A helical minibinder against Thioalkalivibrio thioredoxin

The target is a thioredoxin from Thioalkalivibrio, possibly one domain of a longer protein. The site is a surface formed by loops with neighbouring helices and strands. No binder here has been made or assayed, and all structures and outcomes are computed predictions.

Target sequence: MSQSSSADKPGASGDLPALDAGGFHHRLQEVPGAAVVLFTRRGCSACHAMGDALRRWQVEGDAPALFCVDAEVDTALVREFEVFHLPALFVFVDGEYHGPLQTPPRVPLLRQALQARLRLPPEEAP

Starting binder: DIIEMYSELDKMKRALARELRRRGMYGKLERLVRMIEKLYSLLLRLYENGFKDEDDYEEYMRIREEMKNILESQ

Predicted starting complex, target first:
Amino acid sequence: MSQSSSADKPGASGDLPALDAGGFHHRLQEVPGAAVVLFTRRGCSACHAMGDALRRWQVEGDAPALFCVDAEVDTALVREFEVFHLPALFVFVDGEYHGPLQTPPRVPLLRQALQARLRLPPEEAP
Amino acid sequence: DIIEMYSELDKMKRALARELRRRGMYGKLERLVRMIEKLYSLLLRLYENGFKDEDDYEEYMRIREEMKNILESQ
């Protein structure tokens, strides 16, 4: 056992793997199916509520792949996705941008909103 | 349907934000952010109360109309 790959970094939302501008697109292309990315920051109570809901969804076992971006650090990603309000959620399918996800921070509503977004065609990336 | 209502607010917010940024109206963009935060808060509260709070409903509609007209406001 000579080396192992680094695990994903812990993100601003605790246990959700963090993405940064250098690895964002490459990492998402490794995820088959749906992935949801949370843009968040410390000191944002709405962000913490959404992060908590996403972690609860992981525990329930039917969540998509979940990631976070620290919006205070990764300003390049904030600009790329035109994020002006936090929290922001974006859906990717097989590594390709699918669209935004806007929902209350409740697992049943997150589940319902993702299903609704996936039935729609992908939007053009910002 | 709460999901649909959130989606419609998000679509309006994104369209308005793009236009305000294009026009360089950053003060109004800050106002838009505060209005949308209030709208989401009111909408969630209305949903959890079965849409029975008349004062919250009237406040939601007032702010939503103000947001809709933000490009033309002073």

The 74-residue binder presents two helices to the target. Below, residues numbered above 80 are the target's, and the rest are the binder's. Each step modifies the best design so far, the incumbent, and is compared with it.

The first step puts aspartate in place of Tyr6, glutamate in place of Lys13, glutamine in place of Tyr40 and proline in place of Glu48. Tyr6 lies against the target's Gln102, Thr103 and Pro104, Lys13 against Phe84, and Tyr40 against His85 and Gln102, while Glu48 pairs with Arg106. The model finds the variant far less likely to bind and cannot place it reliably. Losing two rings and a salt bridge while putting proline in a helix could all contribute.

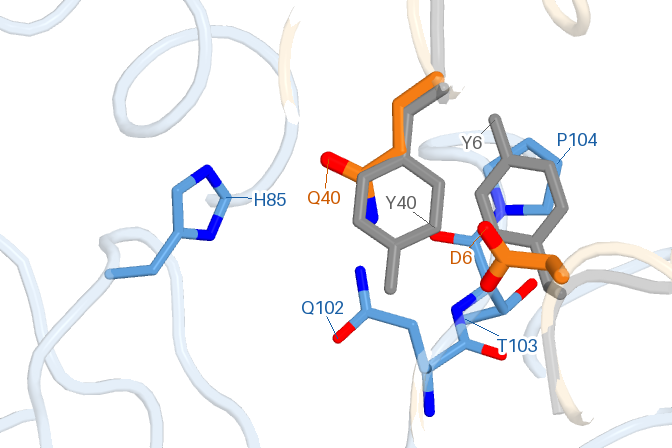
Aspartate 6 and glutamine 40, overlaid on the earlier pose near His85 and Gln102 to Pro104, with old side chains gray, new ones orange and target residues blue. Throughout, dashed lines are the polar contacts of just the one model drawn; the text counts only contacts that most of the models share.

Next come phenylalanine in place of Tyr6, serine in place of Asp10, tyrosine in place of Ile36 and arginine in place of Leu44. Asp10 touches Gln102, Ile36 touches His85, and Leu44 meets Pro104 and Arg106. Binding is predicted to be far less likely, with no dependable pose. An arginine beside Arg106 might be repelled, though no swap is isolated.

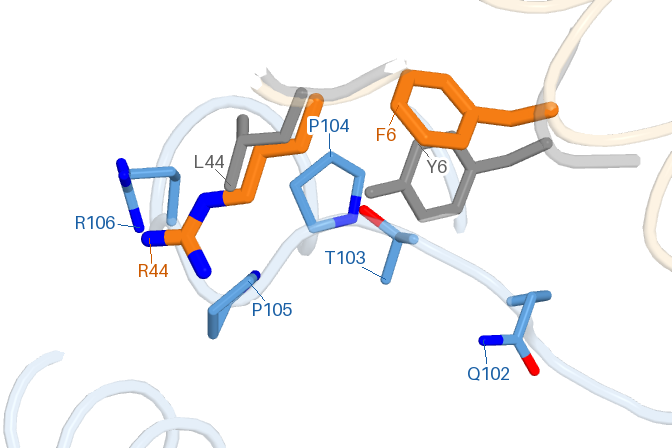
Arginine 44 and phenylalanine 6, overlaid on the earlier pose beside Gln102 to Arg106.

Histidine in place of Asp10 alters a first-helix residue resting on Gln102. By the model, this design is more likely to bind, and it becomes the incumbent. His10 hydrogen-bonds to Gln102 and also reaches Pro100. Covering that proline with a ring may outweigh the contacts lost between Tyr40 and Gln102 and between Leu44 and Pro104.

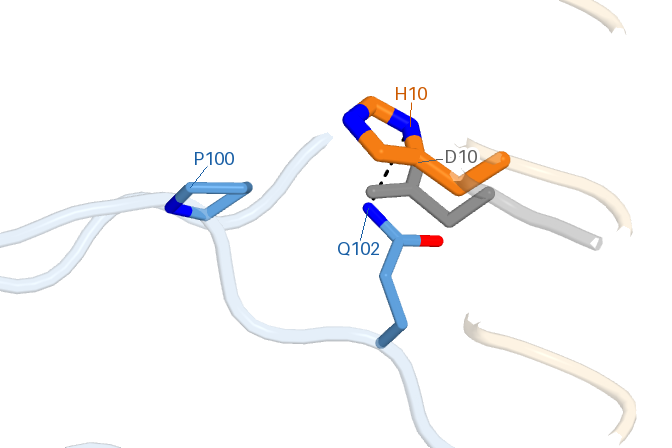
Histidine in place of Asp10, with Pro100 and Gln102.

Tyrosine goes in place of Ile3, which sits against Leu109, Gln112 and Ala113 on a target helix. The predicted chance of binding falls sharply. Tyr3 keeps Ala113 and reaches Ala116 but leaves Leu109 and Gln112, suggesting that the ring is too bulky to settle where isoleucine does.

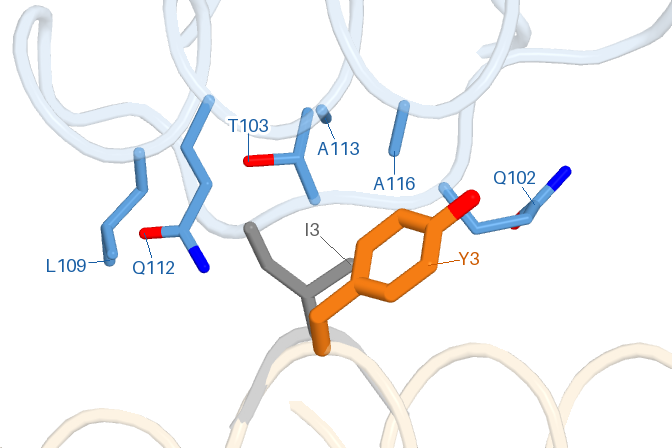
Tyrosine in place of Ile3, with Leu109, Gln112, Ala113 and Ala116.

On the second helix, valine in place of Tyr47 replaces a ring that leans on Leu109. This variant is much less likely to bind, according to the model. Val47 holds no lasting contact, and His10 loses Pro100. Valine is probably too short to span the gap, and it is also a poor helix former.

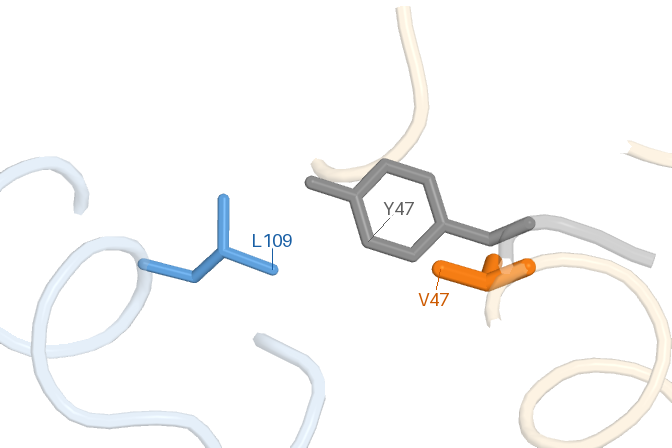
Valine in place of Tyr47, with Leu109.

Tryptophan in place of Glu48 changes the salt-bridge partner of Arg106. The model rates binding far less likely and settles on no trustworthy pose. Although tryptophan can stack against arginine, it supplies no negative charge, so the ion pair may be helping to anchor this end of the helix.

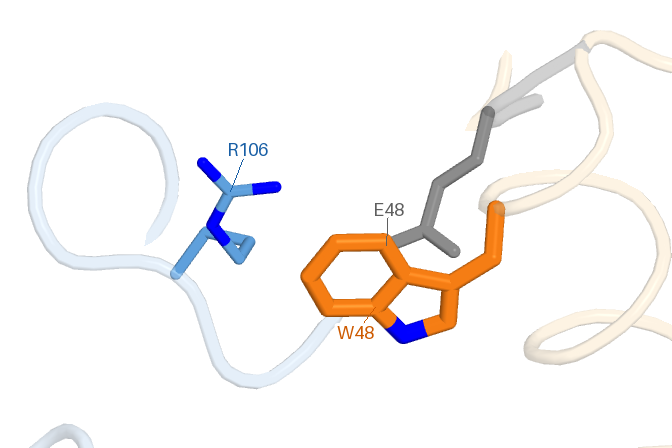
Tryptophan in place of Glu48, with Arg106.

The following step has threonine in place of Ser7, which only grazes Gln102. The design is about as likely to bind in the model, and the incumbent stays. Thr7 grazes Gln102 too, so the added methyl group apparently finds little to do.

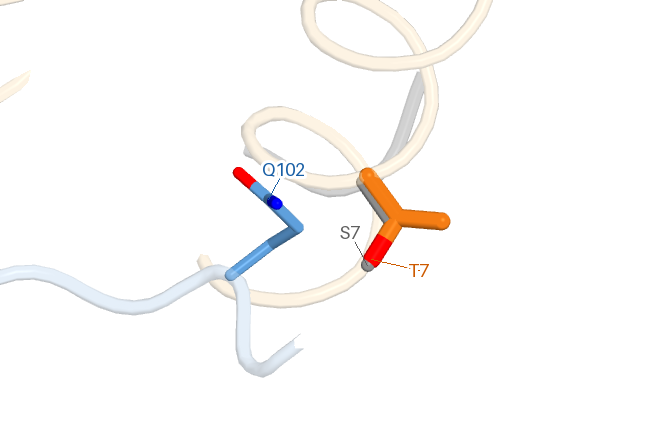
Threonine in place of Ser7, with Gln102.

Histidine in place of Tyr47 offers Leu109 a different ring. Binding becomes less likely, by the model. His47 only brushes Leu109, although Leu44 regains Pro104. A smaller, more polar ring seems to cover the leucine less well than tyrosine does.

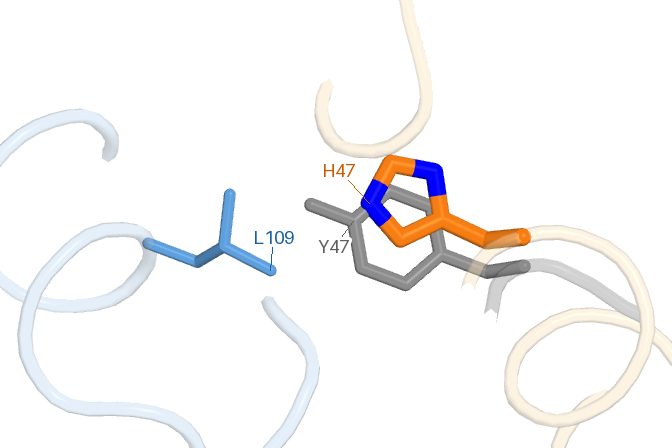
Histidine in place of Tyr47, with Leu109.

Alanine in place of Ile2 comes with glutamate in place of Arg21. In the incumbent, Ile2 contacts Pro104 and Leu109, and Arg21 lies on Phe84. The pair leaves the binder far less likely to bind in the prediction, and its position is uncertain. Alanine gives up nonpolar surface, and glutamate may be repelled by the target's Glu82; either could be responsible.

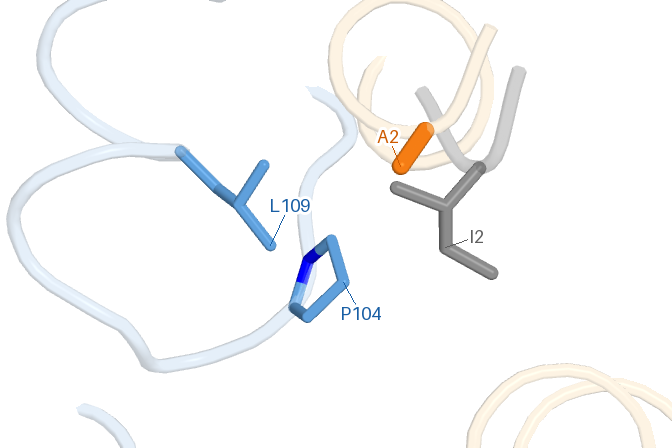
Alanine in place of Ile2, overlaid on the earlier pose with Pro104 and Leu109.

Leucine in place of Tyr47 trades the ring on Leu109 for an aliphatic chain. The model judges it less likely to bind. Leu47 turns to Pro104 and Arg106 instead. None of the three replacements keeps tyrosine's hold on Leu109, which suggests that reach matters here and that being hydrophobic is not enough.

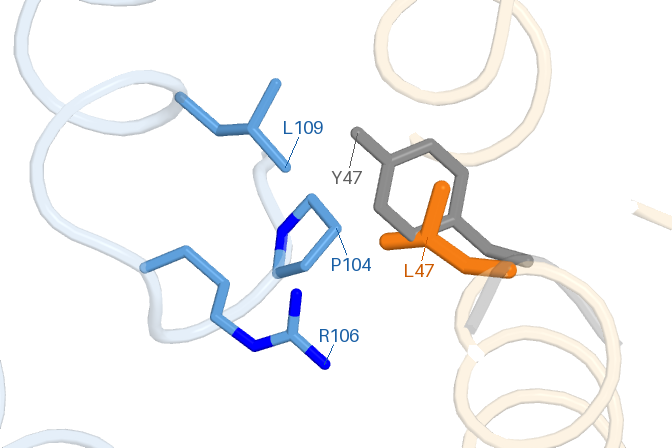
Leucine in place of Tyr47, with Pro104, Arg106 and Leu109.

Aspartate returns in place of His10, alongside phenylalanine in place of Lys13. His10 has been contacting Pro100 and Gln102, and Lys13 hydrogen-bonding to His85. The result is more likely to bind, by the model, and takes over as incumbent. Phe13 packs against Phe84 and His85, while Asp10 keeps only Gln102. Arg21 gains a salt bridge to Glu82, Tyr40 recovers Gln102, Leu44 recovers Pro104, and Ile2 leaves Pro104. This design differs from the start only by Phe13, so that swap earns the credit, plausibly through ring-on-ring packing.

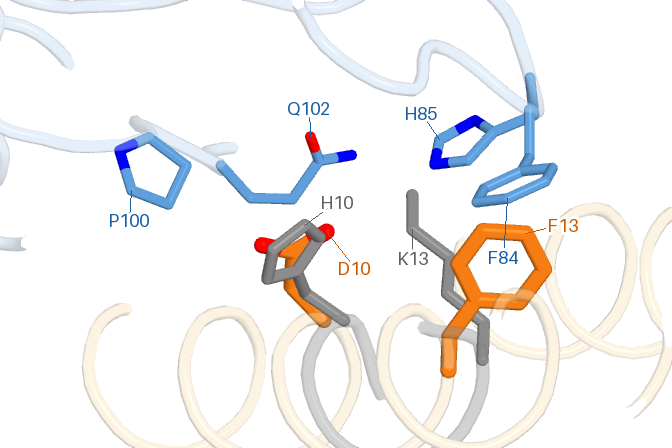
Aspartate 10 and phenylalanine 13, with Phe84, His85, Pro100 and Gln102.

The next swaps are valine in place of Ile2, methionine in place of Ile3, glutamine in place of Arg14 and alanine in place of Arg21. Both isoleucines touch Leu109, and Ile3 also meets Gln112 and Ala113. Arg14 skims Phe81, Glu82 and Phe90, while Arg21 rests on Phe84 and pairs with Glu82. Predicted binding is less likely. Val2 keeps Leu109, Met3 loses Gln112, Gln14 makes only glancing contacts, and Ala21 retains just Phe84. Removing two positive charges near Glu82 may hurt, but the effects cannot be separated.

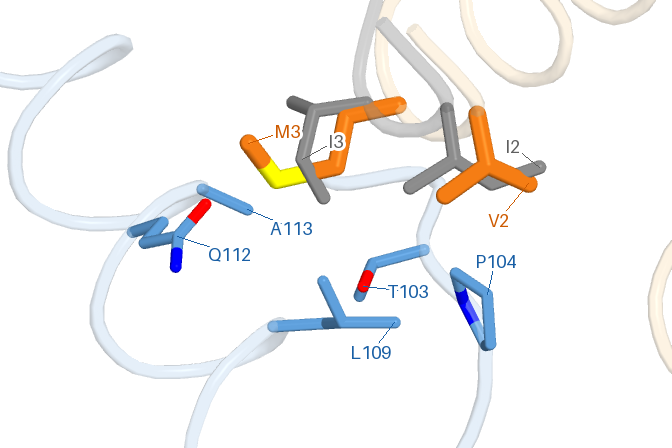
Methionine 3 and valine 2, with Pro104, Leu109, Gln112 and Ala113.

Valine in place of Tyr6 is combined with arginine in place of Tyr40. Tyr6 covers Gln102 to Pro104, and Tyr40 lies on His85 and Gln102. The model makes this design far less likely to bind. Val6 reaches only Gln102, and Arg40 hydrogen-bonds to Gln102 but gives up His85. Asp10 also gains a hydrogen bond to Gln102, yet these bonds seem a poor exchange for the broad packing of two rings.

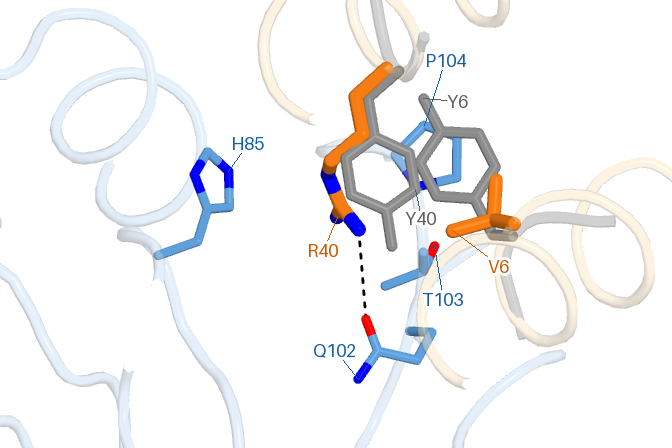
Valine 6 and arginine 40, with His85, Gln102, Thr103 and Pro104.

Phenylalanine in place of Tyr6, now alone, removes the hydroxyl from the ring over Gln102, Thr103 and Pro104. The modelled likelihood of binding is essentially unchanged, and the incumbent is kept. Phe6 holds Gln102 and Pro104 but not Thr103, and Ile2 slips off Leu109. The ring appears to do most of the work, so this swap alone probably does not explain the second step.

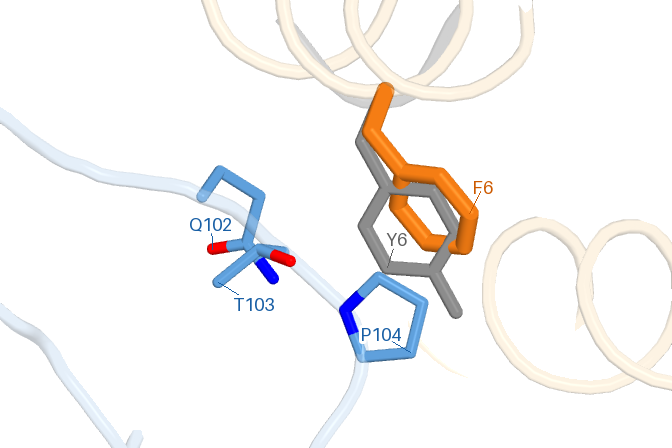
Phenylalanine in place of Tyr6, with Gln102, Thr103 and Pro104.

Another step brings serine in place of Asp1, valine in place of Ile3, isoleucine in place of Asp10 and phenylalanine in place of Arg21. Asp1 has no stable partner, Ile3 meets Leu109, Gln112 and Ala113, Asp10 touches Gln102, and Arg21 engages Glu82 and Phe84. Together the swaps make binding more likely in the model, and all pass into the new incumbent. Ser1 stays free, Val3 keeps Gln112 and Ala113, Ile10 adds Pro100, and Phe21 lies on Phe84. Arg14 gains a hydrogen bond to the Phe81 backbone and Glu37 one to His85, while Ile2 loses Leu109. More nonpolar cover for Pro100 and Phe84 is a plausible cause, though no single swap can claim it.

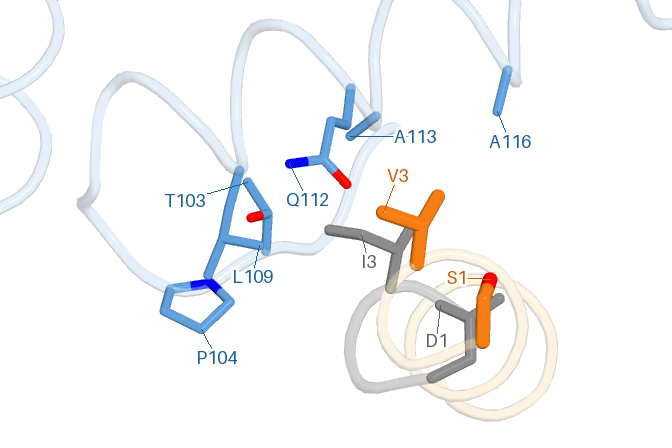
Valine 3 and serine 1, with Leu109, Gln112, Ala113 and Ala116.

Aspartate in place of Ser1 is joined by tyrosine in place of Ile10, arginine in place of Phe21 and tryptophan in place of Leu44. Ser1 is unengaged, Ile10 covers Pro100 and Gln102, Phe21 touches Phe84, and Leu44 touches Pro104. By the model, the variant is less likely to bind. Asp1 hydrogen-bonds to Gln112, Tyr10 keeps both partners, Arg21 pairs with Glu82 again, and Trp44 spreads over Pro104, Arg106 and Leu109. These gains do not explain the outcome. One possible cost is that Arg14 shifts to Glu123, abandoning Phe90 and the backbone of Phe81 and Glu82.

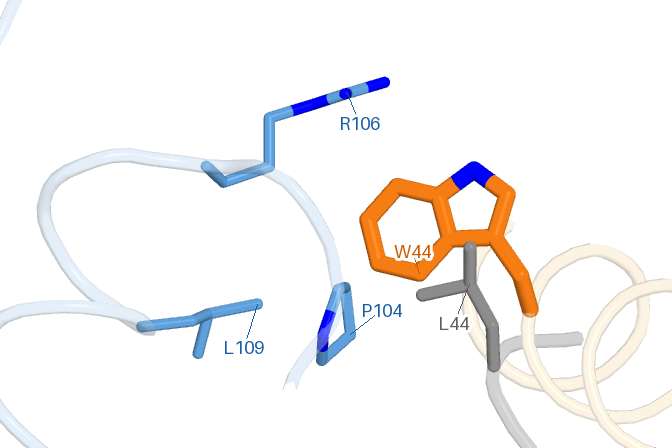
Tryptophan in place of Leu44, with Pro104, Arg106 and Leu109.

The best design overall carries Ser1, Val3, Ile10, Phe13 and Phe21. It is predicted to be far more likely to bind than the start, and its modelled interface is confident.

Final binder: SIVEMYSELIKMFRALARELFRRGMYGKLERLVRMIEKLYSLLLRLYENGFKDEDDYEEYMRIREEMKNILESQ

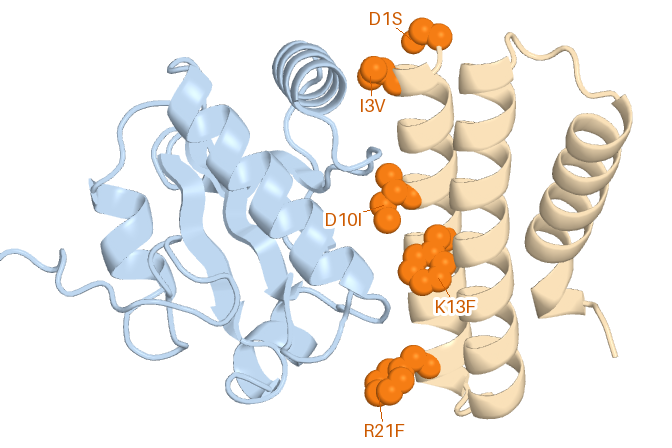
The final complex, with the target pale blue, the binder pale orange and side chains that differ from the start as orange spheres.

The predictions favor nonpolar cover for the target's Phe84 and His85, with phenylalanine at binder position 13 the best-supported gain and Ala17, Phe21 and Leu29 completing the patch on Phe84. Along the stretch from Pro100 to Pro104, they favor an aromatic ring at 6, tyrosine at 40, leucine at 44 and a residue at 10 that reaches Pro100, such as isoleucine or histidine. Position 3 suits a compact branched side chain. Tyrosine is preferred at 47, although it is not among the final design's main contacts.

Polar contacts frame this packing: Glu48 pairs with Arg106, Arg18 pairs with Glu82, Arg14 binds the backbone of Phe81 and Glu82, and Glu37 hydrogen-bonds to His85. The predictions disfavor a bulky ring at 3, smaller residues at 47, giving up the acid at 48, and removing the rings at 6 and 40 together.